# Side-chain swaps in a nanobody against an Acinetobacter DUF2171 protein

The target is a DUF2171 domain-containing protein from Acinetobacter: MTTINVENIKSHADVIASCGTKVGEVDHLQGSDQIKLTKHGDGHHHLIPVSWVGEITDNKIVLTKDSQEVKDTWVEV

The starting nanobody, numbered sequentially like the target, is: EVQLVESGGGLVQPGGSLRLSCAASGFSIRFAGLSWVRQAPGKGLEWIGTIYVLGITDYNPSLKSLVTISRDNSKNTLYLQMNSLRAEDTATYYCAAHSYLYDYSSGYSDDYWGQGTTVTVSS

Every structure and every change in binding described here is a computed prediction, not a measurement.

1. The variant with R30Q in CDR1 and H98I in CDR3 has lower predicted affinity than the starting design, which remains the reference, the best design so far. One swap removes a positive charge, and the other replaces a polar ring with a branched hydrocarbon. Neither design can be placed reliably on the target, so there are no contacts to explain the difference.

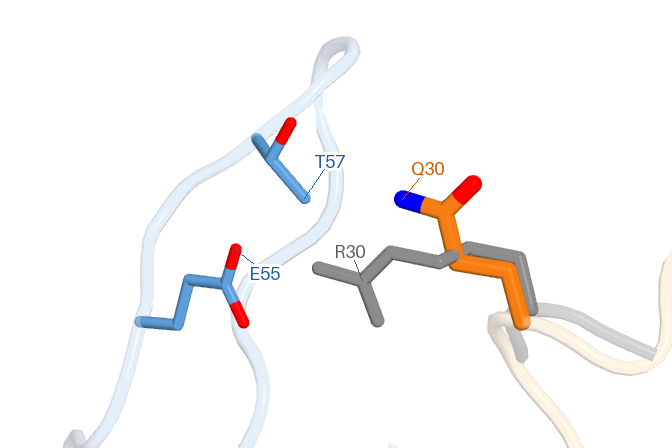
R30Q near target E55 and T57, with the old side chain in gray, the new one in orange and target residues in blue. These views use one predicted model apiece and draw its polar contacts as dashes; the text follows the consensus of the predictions, so the two can differ.

2. According to the model, Y52H in CDR2 probably lowers affinity for the target. Histidine keeps a ring at this position, but a smaller and more polar one. With the binding geometry uncertain both before and after, the loss cannot be traced to a particular interaction. The reference keeps Y52.

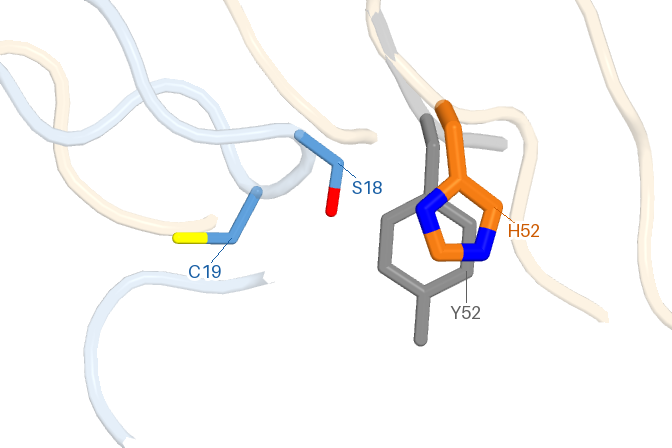
Y52H beside target S18 and C19.

3. Here V53I, in CDR2, raises predicted binding. The nanobody now adopts a well-defined position, in which I53 makes a backbone-to-backbone hydrogen bond with target S18 and rests against target S18 and V62. Valine has the same backbone groups, so the likely benefit is isoleucine's extra carbon, which may fill the space beside V62 and steady the loop. This variant becomes the reference.

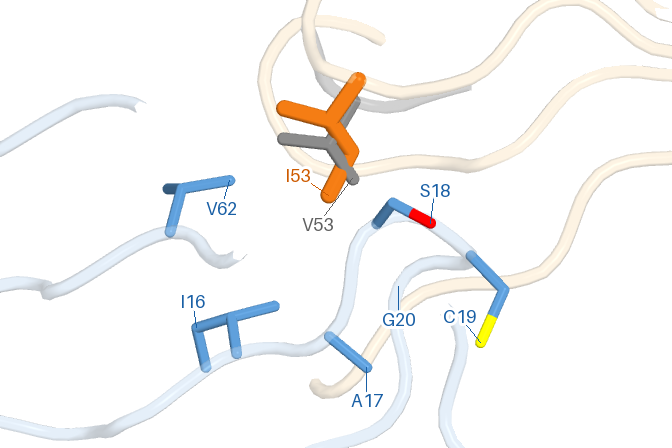
V53I among target I16, A17, S18, C19, G20 and V62.

4. The CDR1 swap F31W is predicted to weaken affinity greatly. In the reference, F31 lies against target T57, K60 and V62, whereas the tryptophan variant has no reliable placement. A plausible reading is that this surface accommodates a single ring but not the bulkier fused pair. The swap is dropped.

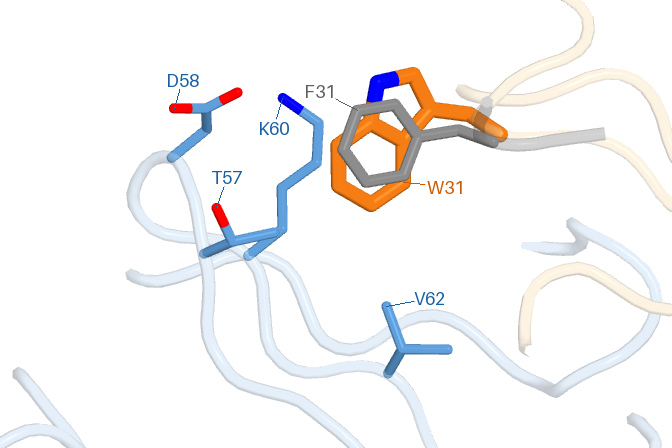
F31W with target T57, D58, K60 and V62.

5. If the binder takes on H98E in CDR3, its engagement with the target is expected to be severely impaired. H98 sits against target G20 and hydrogen-bonds to target T21; with glutamate, the complex is no longer well defined. A flexible, charged side chain may be a poor substitute for a flat ring so close to the target loop, where it would have to shed water. H98 stays.

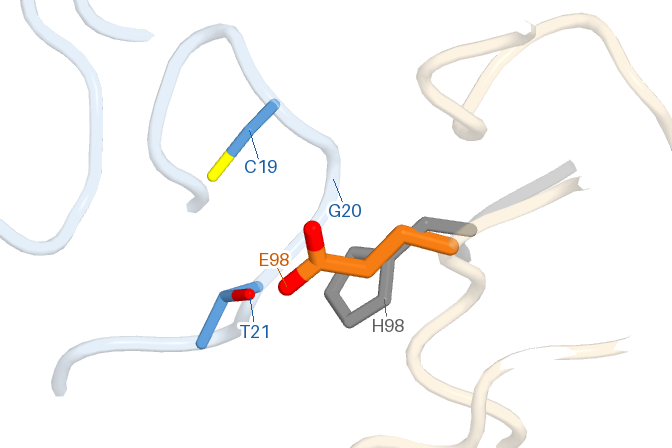
H98E beside target C19, G20 and T21.

6. Combining F31Y in CDR1 with D110A in CDR3 gives a predicted gain in affinity. Tyrosine preserves the ring's contact with target K60 and V62 and adds hydrogen bonds to target T57 and D58. Binder position 110 has no lasting contact as either residue. The new hydroxyl is therefore an attractive explanation, although removing the aspartate's charge could also matter. Both swaps enter the reference.

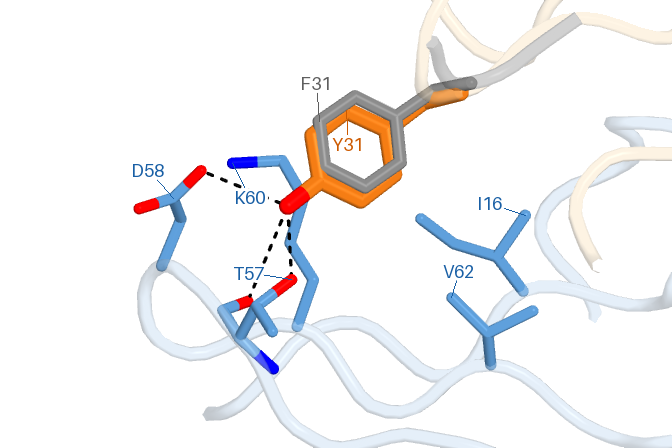
F31Y with target I16, T57, D58, K60 and V62.

7. The variant with Y31N in CDR1 and L54I in CDR2 has far lower predicted affinity than the reference. Asparagine removes the ring that covers target K60 and V62. Isoleucine reshapes a side chain that fits against target G54, E55, V62 and T64, moving its branch closer to the backbone. No dependable binding geometry remains, and either swap could be responsible. Neither is kept.

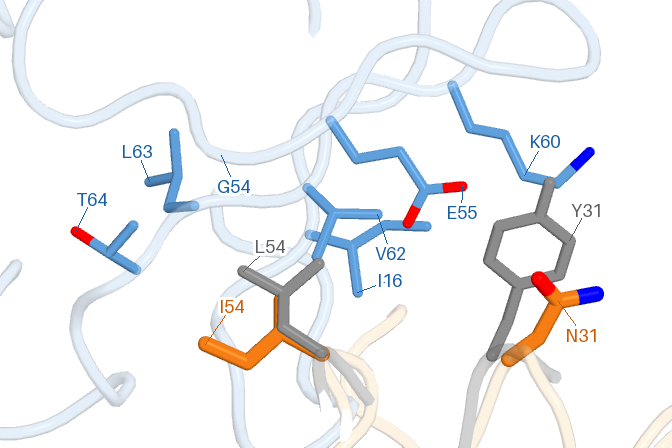
L54I and Y31N laid onto the reference pose, with target I16, G54, E55, K60, V62, L63 and T64.

8. According to the model, I56K in CDR2 together with S106G in CDR3 probably boosts affinity by a large margin. Neither position holds a steady contact with the target before or after, but the interface shifts elsewhere. Binder Y31 gains contact with target I16 while losing its hydrogen bond to target T57, binder H98 reaches target C19, and the backbone of binder G107 hydrogen-bonds to target K22. Glycine may let CDR3 bend more favorably, and lysine may suit an exposed site, but these are inferences and the two effects cannot be separated. Both swaps are carried forward.

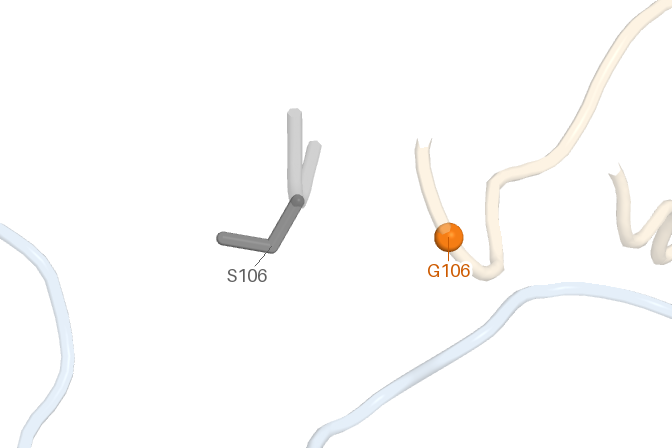
S106G with the old binder laid onto the new pose and no target residue close enough to draw.

9. Here Y31H in CDR1 and H98Y in CDR3 sharply lower predicted binding. In the reference, Y31 covers target I16, K60 and V62, while H98 nestles against target C19, G20 and T21, hydrogen-bonding to the last. Exchanging the two ring types leaves the nanobody without a convincing placement. Histidine may cover too little at one site, or tyrosine may crowd the other. The reference stands.

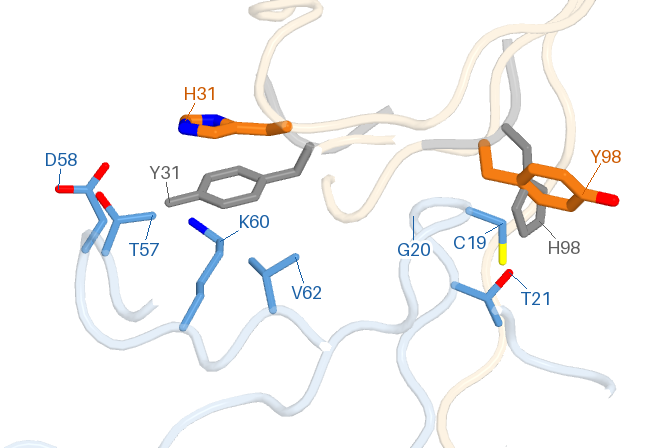
Y31H and H98Y with target C19, G20, T21, T57, D58, K60 and V62.

10. The pair R30K in CDR1 and G107K in CDR3 is predicted to weaken affinity greatly. R30 forms a salt bridge with target E55, while K30 pairs with target D58 instead, and binder Y31 also gains contact and a hydrogen bond there. G107's backbone hydrogen bond to target K22 gives way to glancing contacts between K107 and target K22, H40 and G41. A positive charge next to K22 may be unfavorable, and the new interactions evidently do not offset what is lost. Both swaps are discarded.

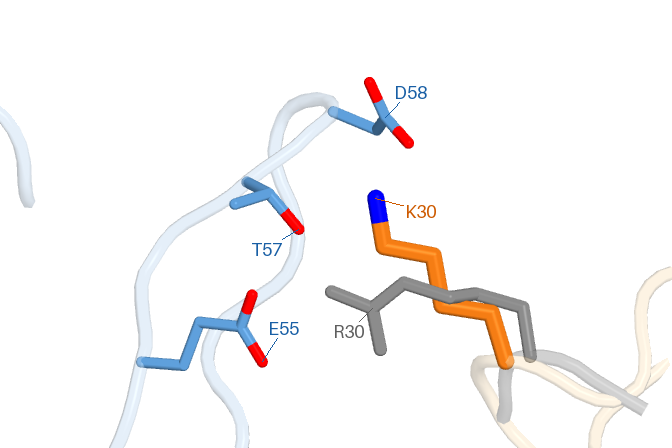
R30K near target E55, T57 and D58.

11. If the binder takes on H98N and S99N, both in CDR3, its engagement is expected to be severely impaired. N98 only grazes target C19 and G20 and lacks histidine's hydrogen bond to target T21. Position 99 just brushes target G20 either way. Binder I53 gains contact with G20, but CDR3 loses the hydrogen bonds from Y100 to target D14, from G107 to target K22 and from S109 to the backbone of target G20. This suggests that a local change loosens much of the loop. The reference is unchanged.

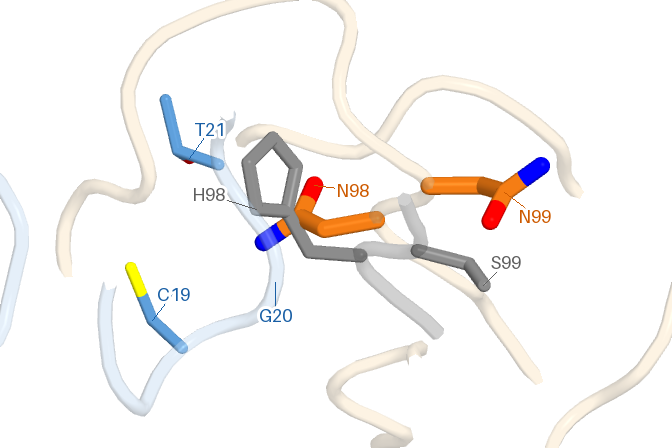
H98N and S99N beside target C19, G20 and T21.

12. Combining R30W in CDR1 with Y100E in CDR3 gives a large predicted loss of affinity. Tryptophan cannot replace R30's salt bridge to target E55. Y100 lies across target D14, I16, K22 and K60, hydrogen-bonds to D14, and pairs its backbone with that of target G20. Glutamate gives up that broad ring surface and may repel D14. The variant has no trustworthy placement in which to check either idea, and it is set aside.

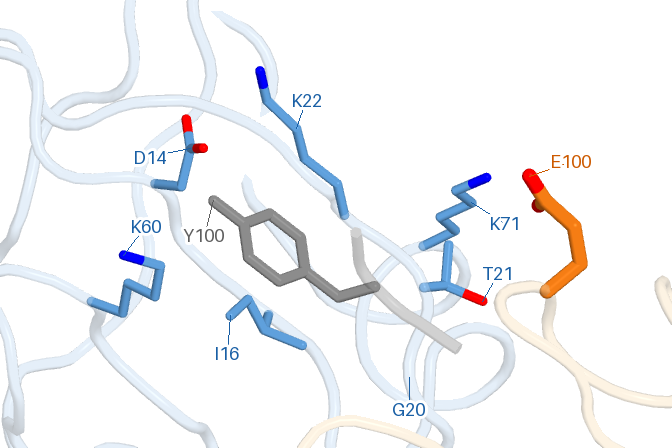
Y100E laid onto the reference pose, with target D14, I16, G20, T21, K22, K60 and K71.

13. The variant with I53T in CDR2 and S109G in CDR3 has far lower predicted affinity than the reference. T53 keeps the backbone pairing with target S18 and adds another hydrogen bond to that residue's backbone, but loses contact with target V62. G109 gives up serine's hydrogen bonds to the backbone of target G20 and K22. Elsewhere, binder G107 loses its bond to K22, while binder Y31 gains one to target D58. The added bonds apparently cannot make up for lost nonpolar contact and a looser CDR3. Neither swap is kept.

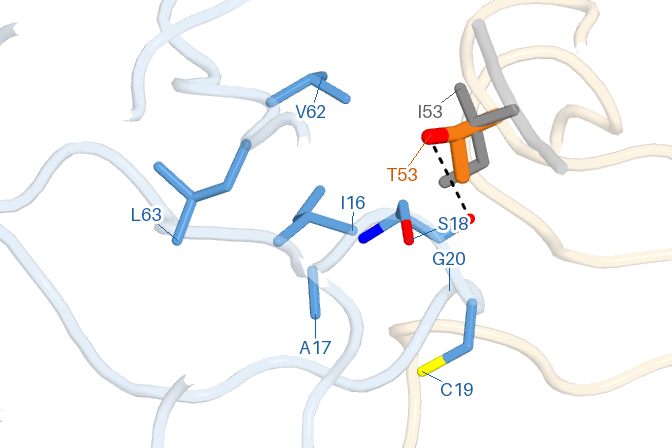
I53T among target I16, A17, S18, C19, G20, V62 and L63.

14. According to the model, L54N in CDR2 with S99Y in CDR3 probably lowers affinity steeply. Asparagine puts a polar amide where leucine covers target G54, E55, V62 and T64. Tyrosine adds a large ring where serine only skims target G20. Lost hydrophobic contact and crowding are both plausible, but the resulting complex is too uncertain to distinguish them. The reference keeps L54 and S99.

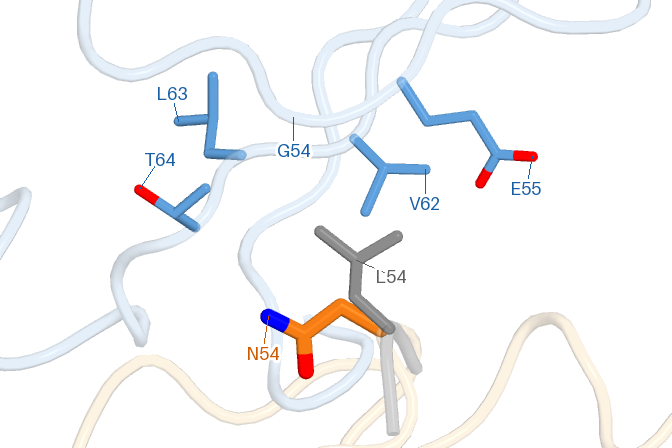
L54N laid onto the reference pose, with target G54, E55, V62, L63 and T64.

15. Here I53Y, alone in CDR2, sharply lowers predicted binding. Isoleucine fits against target S18 and V62, and with tyrosine the nanobody no longer settles into a defined position. The ring may be too large to let the binder's backbone pair with S18. Taken with the valine result, this suggests a narrow size window, and I53 stays.

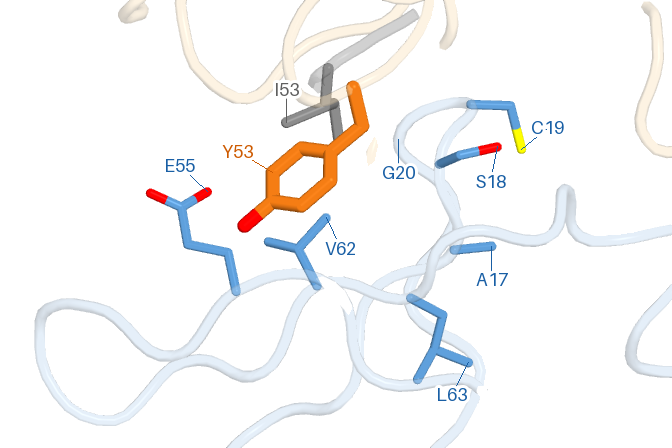
I53Y laid onto the reference pose, with target A17, S18, C19, G20, E55, V62 and L63.

16. The pair Y52I in CDR2 and S109G in CDR3 is predicted to weaken affinity greatly. The swaps remove a ring that leans on target S18 and C19 and a hydroxyl that bonds to the backbone of target G20 and K22. No reliable arrangement survives. Both variants containing S109G fare badly, but each carries another swap, so its own cost is unknown. The reference holds.

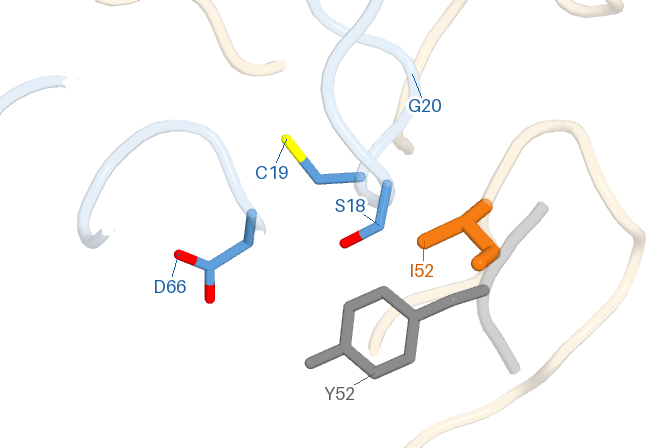
Y52I with target S18, C19, G20 and D66.

17. If the binder takes on Y31N in CDR1 and Y100I in CDR3, its engagement is expected to be severely impaired. Both tyrosines touch target I16 and K60, so the swaps probably strip aromatic cover from a shared patch. Isoleucine also has no hydroxyl to offer target D14. The variant cannot be positioned with confidence, and both tyrosines are retained.

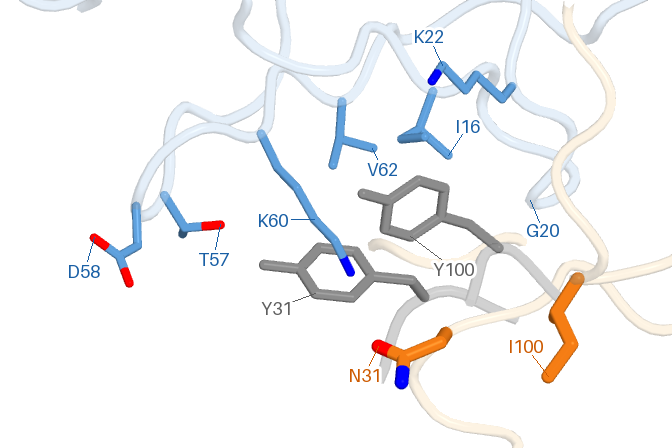
Y100I and Y31N with target I16, G20, K22, T57, D58, K60 and V62.

18. The single CDR2 swap L54T gives a large predicted loss of affinity. Leucine spans target G54, E55, V62 and T64, whereas the threonine variant has no well-defined complex. Threonine is shorter, more polar and branched next to the backbone, so it probably cannot cover the same surface. This fits the losses with isoleucine and asparagine, and here no second swap clouds the comparison. L54 stays.

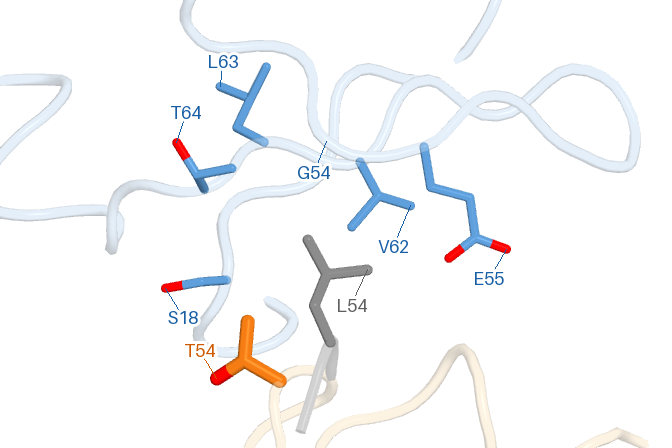
L54T with target S18, G54, E55, V62, L63 and T64.

The best design overall is variant 8, which carries F31Y, V53I, I56K, S106G and D110A and is predicted to bind far better than the start: EVQLVESGGGLVQPGGSLRLSCAASGFSIRYAGLSWVRQAPGKGLEWIGTIYILGKTDYNPSLKSLVTISRDNSKNTLYLQMNSLRAEDTATYYCAAHSYLYDYSGGYSADYWGQGTTVTVSS

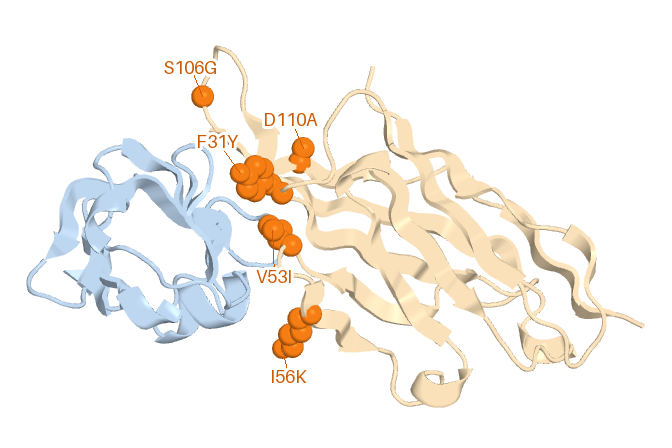
The whole final complex, with the target in pale blue, the binder in pale orange and side chains that differ from the start as orange spheres.

The predictions favor a binder that grips the target loop from S18 to K22, largely through backbone hydrogen bonds. Binder I53, G33 and Y100 pair their backbones with target S18, C19 and G20, respectively. Around them, the favored design has tyrosine at 52, histidine at 98 to bond with target T21, glycine at 107 to approach target K22, and serine at 109 to reach the loop's backbone.

On the neighboring target strands, the predictions favor closely fitted nonpolar and aromatic side chains. Binder I53, L54 and Y31 converge on target V62, while binder Y31 and Y100 share target I16 and K60. Binder Y100 also hydrogen-bonds to target D14, and binder R30 pairs with target E55. Binder K56 and G106 are favored as a pair, despite making no steady contact.

The clearest things to avoid, each supported by a single swap, are oversized rings at binder positions 31 and 53, histidine at 52, threonine at 54 and glutamate at 98. Paired swaps also argue, less directly, against replacing binder R30, Y100, G107 or S109. Overall, the predictions favor preserving close fit and adding hydrogen bonds only where that fit survives.